Interviewer: Which surface of the target does this nanobody cover?

Designer: A mostly helical patch, edged by a loop, on the heme-degrading monooxygenase HmoA from Pseudonocardiaceae. Every structure and binding outcome here is computed rather than measured.

Interviewer: The target sequence is: MSTAECEPETTGRVKVLLWCRYPENGEPREIEQLFDRIGDLLRGTPGLLGSELLVSLSMPGCFAVLSEWASRAEFEVWEQGSEHRSLTAGMRPFQDPLRMPKFDVLLVSRESDGAWPDGREVVPP

The starting nanobody is: DVQLQASGGGSVQAGGSLRLSCVASQNISDFGRVGWYRQVPGSQRERVALITLDLTSYAGSVEGRFTISRDNAKNSIYLQMNNLKPEDSAVYYCRAEDWNYYWGQGTQVTVSS

This is the structural model for those sequences.
């Protein structure tokens, strides 16, 4: 009788979500430049599929960084690596000090692109 | 708990140079954002120069004349100020940021015509 305690719960893509707030005394483009620079530093990271800077339209002053990874394992290799520490230090001034957890790791459990599964065209109402 | 000690201010004639220093009591590499601000009486502190990660940014009024740097081994942040103008006269403050913000005490810069 096998136990399922070691089942790979994350045999798919994961998304890592980091909610942030604009700094009060920063240059307006500072977050965009930081996002671009971190993207450059992460180029070629095994398993990293991409990242997005998302501006909240419903919560003024808030933004999120959303990255996508081919697997949880690849994200965890990067998270435990030596370069991760300096990049996370760079983001701390933009994180909500009261938010817990500081970031979330989310499994892509299902995906829909709005297309019909059998290829039929979308018919407007 | 975080102490920032700013120094290097003084009086100079227009066109002169000064170098400000700010020494931190703990490892400056723990701060993702460090910088210099300045304040004239009756105004709010304004950003002069920042380092976020390894990116530098400057207020438009000082770009090309001021250079910010940091030396993690010495726990220090510097502001090299060249071609100083009377408009640069202010109290200059260093600031370091992690999840919180920490200010140094000010150092006066006075630029005479």
């Amino acid at each position: 009788m096998s136990t399922a305690e070691c089942e790979p719960e994350t045999t798919g893509r994961v998304k890592v979500l980091l909610w942030c707030r604009y700094p009060e005394n920063g240059e307006p483009r500072e977050i965009e430049q930081l996002f671009d620079r971190i993207g450059d530093l992460l180029r070629g990271t095994p398993g990293l599929l991409g990242s997005e800077l998302l501006v909240s339209l419903s919560m003024p002053g808030c933004f999120a960084v959303l990255s996508e990874w081919a697997s949880r394992a690849e994200f965890e290799v990067w998270e435990q690596g030596s370069e991760h520490r300096s990049l996370t230090a760079g983001m701390r001034p933009f994180q909500d000090p009261l938010r817990m957890p500081k970031f979330d790791v989310l499994l892509v459990s299902r995906e829909s692109d709005g297309a019909w599964p059998d290829g039929r065209e979308v018919v407007p109402p | 708990d975080v102490q920032l000690q700013a120094s290097g201010g003084g009086s100079v004639q227009a066109g002169g140079s000064l170098r400000l220093s700010c020494v931190a009591s703990q490892n400056i590499s723990d701060f993702g954002r460090v910088g210099w601000y300045r304040q004239v009486p009756g105004s709010q502190r304004e950003r002069v120069a920042l380092i976020t990660l390894d990116l530098t940014s400057y207020a438009g009024s000082v770009e090309g004349r001021f250079t910010i740097s940091r030396d993690n081994a010495k726990n220090s942040i510097y502001l090299q100020m060249n071609n100083l103008k009377p408009e640069d006269s202010a109290v200059y403050y260093c600031r370091a940021e992690d999840w919180n913000y920490y200010w140094g005490q000010g150092t006066q810069v006075t630029v005479s015509s």

Numbering is sequential along each chain, not by an antibody scheme. What happens with the binder mutations R to W at position 33 in CDR1 and D to R at position 98 in CDR3?

Designer: They are predicted to be very damaging. Binder R33 forms a salt bridge with target E30, hydrogen-bonds to the N25 backbone and lies against P23 and P93, while binder D98 grazes target R92 and P93. The variant has no reliable pose, so its contacts are unknown.

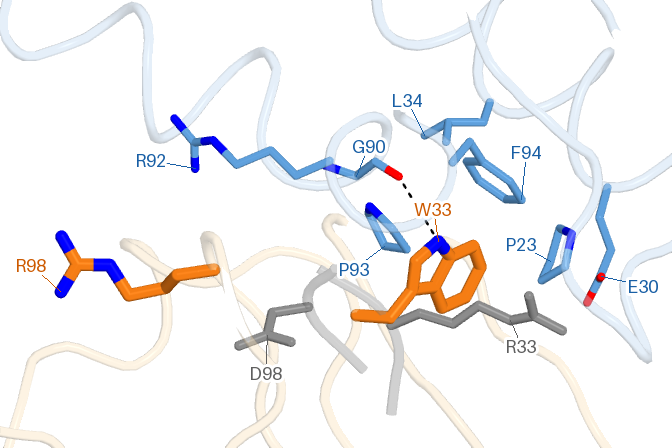
R to W at position 33 and D to R at position 98, with old side chains gray, new ones orange and target residues, including E30, R92 and P93, blue. Dashes in these pictures mark polar contacts in a single prediction; the text goes by what most predictions agree on, which may be fewer bonds.

Interviewer: And L to W at position 53 in CDR2, with W to D at position 99 in CDR3?

Designer: That is predicted to be harmful. Binder L53 meets target L34, I38 and L87, and binder W99 covers target R92, Q95, P97 and K102. Losing that broad ring may matter, but the new complex is too uncertain to tell.

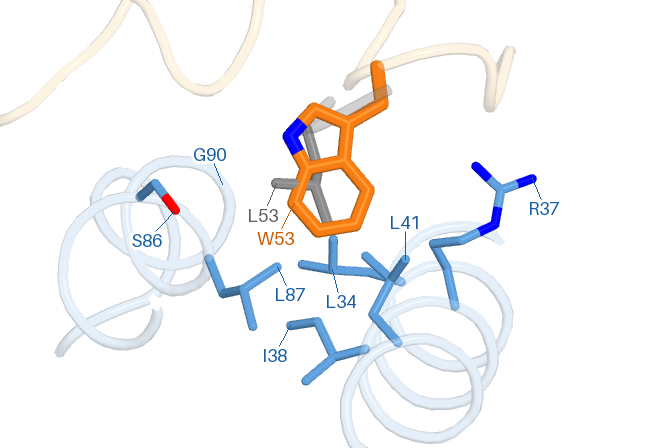
L to W at position 53, with target L34, I38 and L87.

Interviewer: What about R to W at position 33 with L to W at position 53?

Designer: The pair is predicted to destabilize the complex greatly. It removes the charge paired with target E30 and adds bulk by target L34, and no dependable placement emerges.

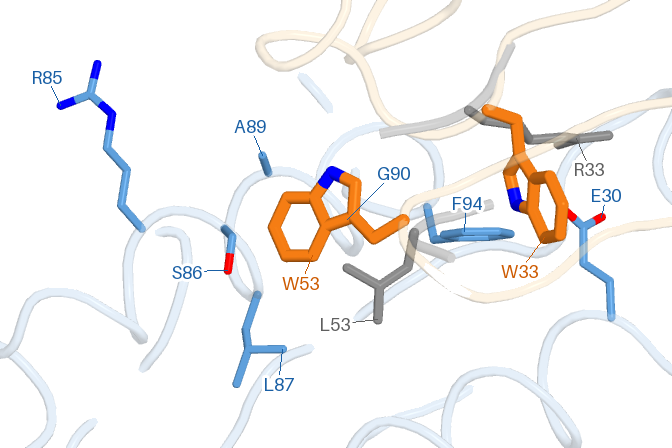
R to W at position 33 and L to W at position 53, overlaid on the earlier pose with target E30, L87 and G90.

Interviewer: Within CDR1, D to T at position 30 and G to I at position 32?

Designer: These are predicted to be very harmful. Both original residues only brush the target around A89. Isoleucine might crowd that helix or restrict the binder's loop, though there is no trustworthy pose to check.

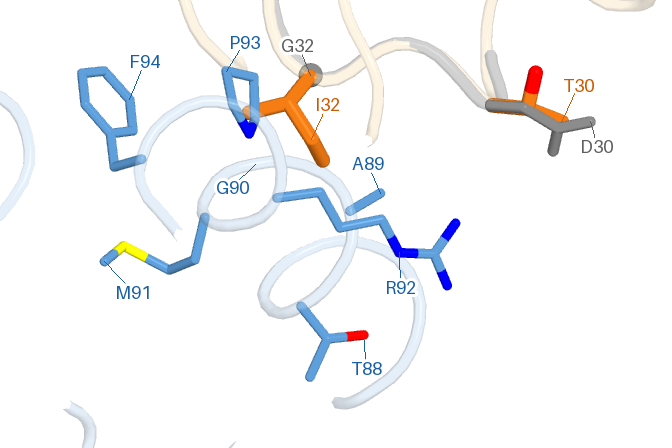
G to I at position 32 and D to T at position 30, overlaid on the earlier pose with target A89, G90 and R92.

Interviewer: Suppose G to I at position 32 joins R to W at position 33 and L to W at position 53?

Designer: The combination is predicted to be severely damaging. All three add bulk facing the target stretch from L87 to P93, but the binder's placement is unresolved and none can be singled out.

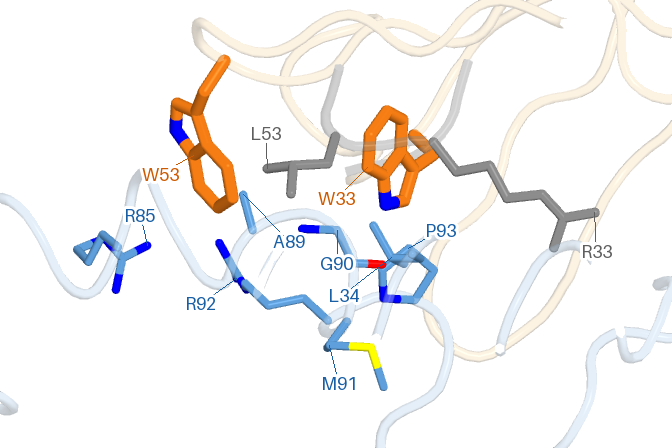
R to W at position 33 and L to W at position 53, with target L34, G90 and P93.

Interviewer: How about R to W at position 33 with T to V at position 52 in CDR2?

Designer: This is predicted to destabilize the complex sharply. Binder T52 hydrogen-bonds to target E30 and touches L34 and F94. Neither new side chain keeps the old polar link to E30, and what replaces those links is unclear.

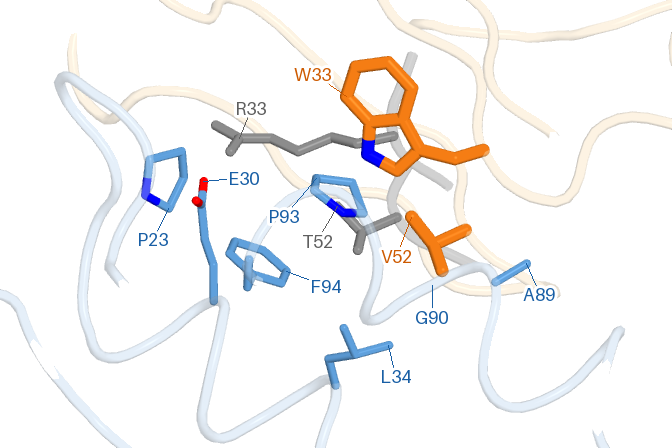
R to W at position 33 and T to V at position 52, with target E30, L34 and F94.

Interviewer: And L to W at position 53, S to F at position 57 in CDR2, and W to D at position 99?

Designer: Together they are predicted to be harmful. Binder S57 has no lasting contact to lose, whereas L53 and W99 do. Without a credible pose, the cause stays open.

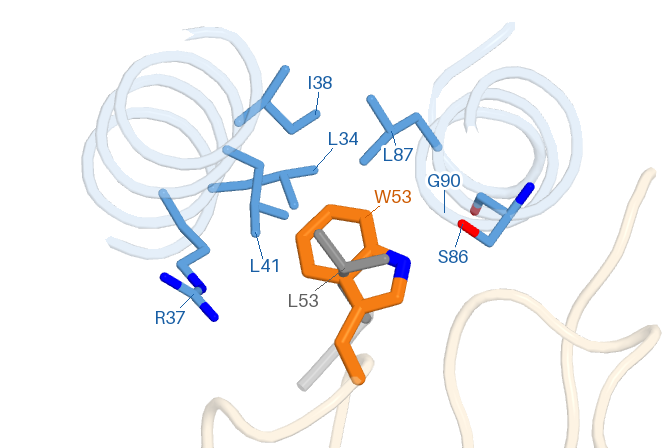
L to W at position 53, overlaid on the earlier pose with target L34, I38 and L87.

Interviewer: What of T to V at position 52, D to N at position 98 and Y to P at position 101?

Designer: That variant is predicted to be damaging. Binder Y101 only skims target E24, and D98 is similarly peripheral. Proline could distort CDR3, but no firm structure supports that inference.

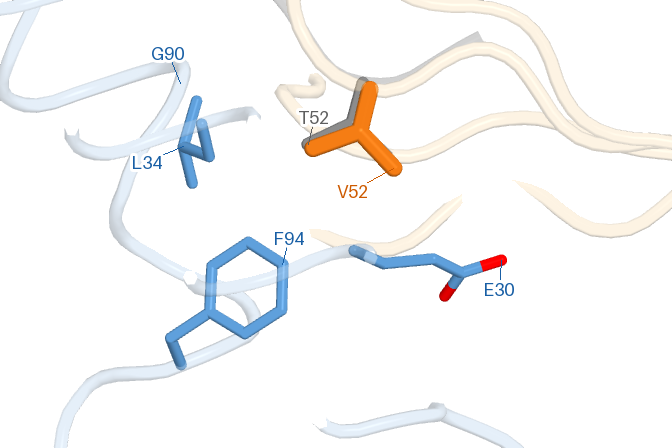
T to V at position 52, with target E30, L34 and F94.

Interviewer: And T to V at position 52 with E to D at position 97 in CDR3?

Designer: This is predicted to be helpful, and it replaces the starting design as the current lead. Binder V52 loses the hydrogen bond to target E30 but keeps L34 and F94, suitable neighbors for a nonpolar side chain. The shorter D97 still touches target P93. Binder R95 gains hydrogen bonds to target N25 and the E24 backbone, and binder Y101 settles against E24. Better seating on that loop may explain the gain, though neither mutation is isolated.

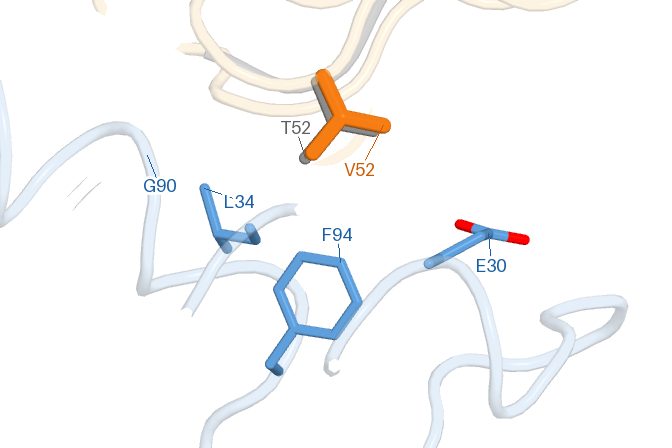
T to V at position 52, with target E30, L34, G90 and F94.

Interviewer: From there, R to W at position 33, L to W at position 53 and S to F at position 57?

Designer: They are predicted to stabilize the complex, and all three join the current lead. Where leucine touched target L34 and L87, binder W53 also reaches R37, I38, L41, G90 and M91, and hydrogen-bonds to the S86 backbone. Its large ring seems suited to this mostly hydrophobic groove between helices. Binder F57 gains target E30 and F94, while W33 keeps only target P93.

The pose shifts. Binder V52 leaves target L34 and F94, and binder R95 releases the E24 backbone, but framework R47 gains target P23 and hydrogen bonds to N25. The same tryptophans fared badly in the starting design, so their value apparently depends on the accompanying mutations.

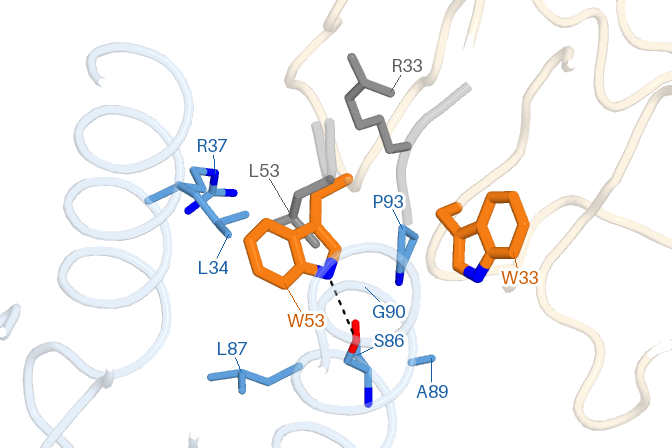
L to W at position 53 and R to W at position 33, with target L34, S86, L87 and P93.

Interviewer: What about W to R at position 33, W to I at position 53 and F to S at position 57?

Designer: That is predicted to be very harmful. Binder R33 regains its salt bridge with target E30, but I53 reaches less of the groove and S57 loses target F94. The pose moves, and binder R47 gives up its newly gained loop contacts. The salt bridge seemingly cannot compensate.

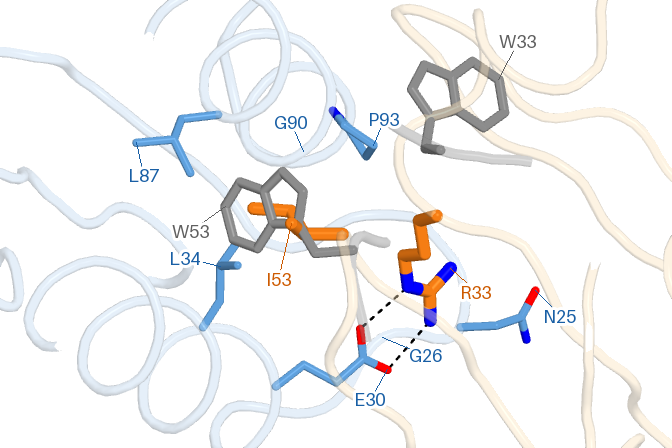
W to I at position 53 and W to R at position 33, with target E30, L34 and L87.

Interviewer: And V to W at position 52, W to N at position 53 and D to Y at position 54?

Designer: These are predicted to destabilize the complex badly. Binder V52 sits against target G90, W53 fills the groove, and D54 forms a salt bridge with target R37. Crowding, lost packing and lost charge are all plausible, but the variant cannot be placed reliably.

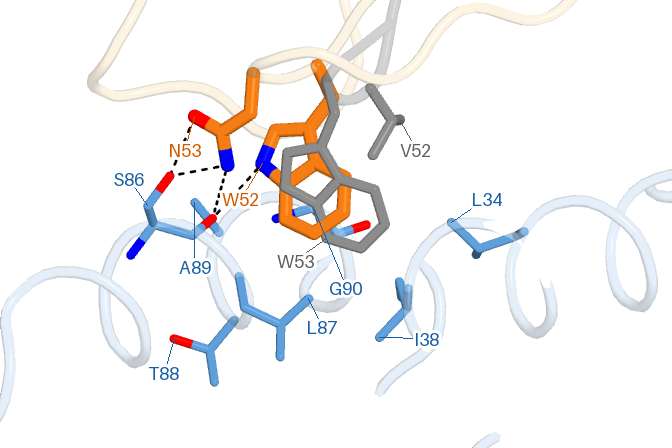
W to N at position 53 and V to W at position 52, with target L34, L87 and G90.

Interviewer: Elsewhere in CDR2, L to H at position 50 and Y to H at position 58?

Designer: The pair is predicted to be highly damaging. Binder L50 rests on target P93 and F94, whereas the more polar H50 merely grazes E30. Position 58 loses its faint contacts, and binder R47 loses contacts with target P23 and N25. That suggests leucine helps seat the binder.

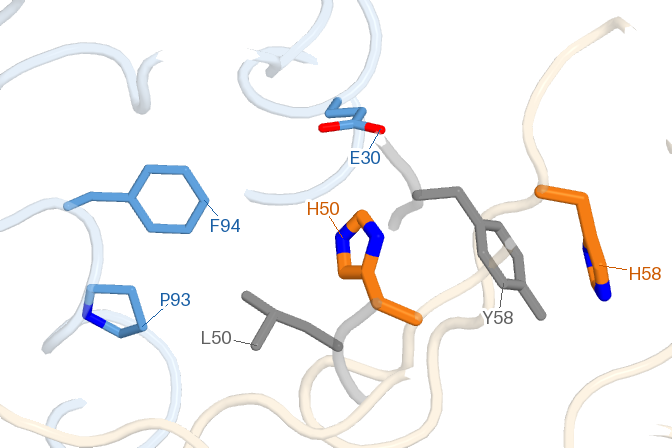
L to H at position 50 and Y to H at position 58, with target E30, P93 and F94.

Interviewer: How do L to G at position 55 and A to G at position 59 fare?

Designer: They are predicted to be very harmful. Binder L55 lies against target Q33 and R37, and binder A59 against target N25. Glycines remove those side chains and may loosen CDR2, although the resulting pose is uncertain.

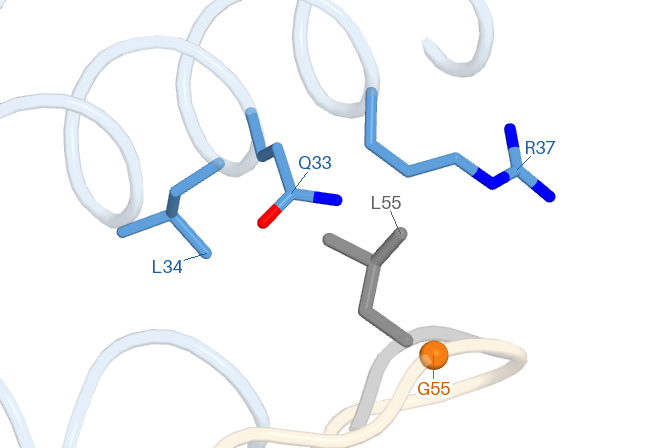
L to G at position 55, overlaid on the earlier pose with target Q33, L34 and R37.

Interviewer: And G to S at position 32, W to F at position 53 and Y to L at position 58?

Designer: This variant is predicted to be tolerated, about level with the current lead, which stays. Binder F53 keeps much of the groove but loses target R37, M91 and the S86 hydrogen bond. Binder S32 now bonds to target S86, and W33 to the target's A89 backbone, perhaps compensating. Position 58 remains marginal.

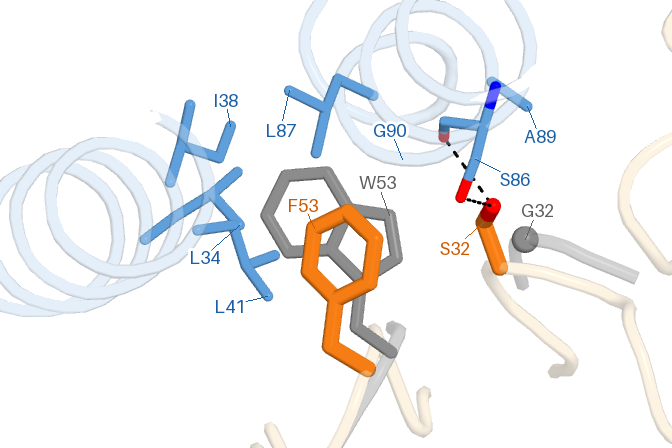
W to F at position 53 and G to S at position 32, with target L41, S86 and A89.

Interviewer: What about L to N at position 50, Y to W at position 58 and D to E at position 97?

Designer: They are predicted to destabilize the complex strongly. Neither N50 nor W58 holds the target steadily, and E97 lacks the salt bridge that binder D97 makes with target R92 in the current lead. As the pose shifts, binder W33 gains target F94 and F57 gains target Q33, but R47 again loses loop contacts.

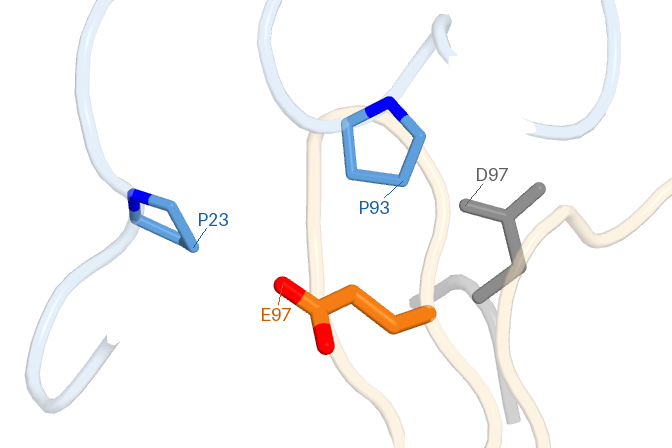
D to E at position 97, with the old binder overlaid on the new pose beside target P23 and P93.

Interviewer: And L to Y at position 50, F to E at position 57 and Y to R at position 58?

Designer: That is predicted to be very damaging. Tyrosine may not fit leucine's place on target P93 and F94, and binder E57 would put negative charge near target E30. With no convincing pose, both remain guesses.

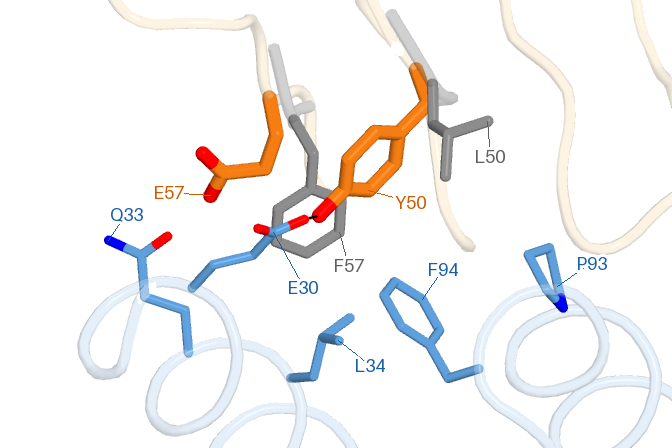
L to Y at position 50 and F to E at position 57, with target E30, P93 and F94.

Interviewer: Which design comes out best overall?

Designer: The one carrying W33, V52, W53, F57 and D97. That set is predicted to be highly advantageous over the start, with moderate confidence in the modelled interface.

Its sequence is: DVQLQASGGGSVQAGGSLRLSCVASQNISDFGWVGWYRQVPGSQRERVALIVWDLTFYAGSVEGRFTISRDNAKNSIYLQMNNLKPEDSAVYYCRADDWNYYWGQGTQVTVSS

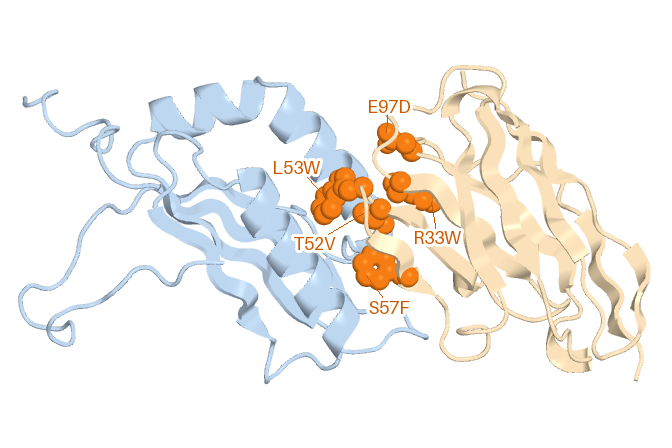
The whole final complex, with the target pale blue, the binder pale orange and side chains that differ from the start as orange spheres.

Interviewer: So what does this target want from a binder?

Designer: The predictions favor an interface carried mainly by CDR2. They place a large aromatic at binder position 53, in the groove lined by target L34, I38, L41 and L87. They also favor leucine at 50 and aromatics at 33 and 57 around target P93 and F94, with valine at 52 against target G90, leucine at 55 against target Q33 and R37, and alanine at 59 by target N25. Binder aspartates at 54 and 97 pair with target R37 and R92, and framework R47 holds target N25 and E30.

They disfavor variants with polar residues or tyrosine at 50, glycines at 55 and 59, or isoleucine at 32, as well as tryptophans at 33 and 53 without their companion mutations. Because the mutations come in groups, these preferences apply most safely to combinations.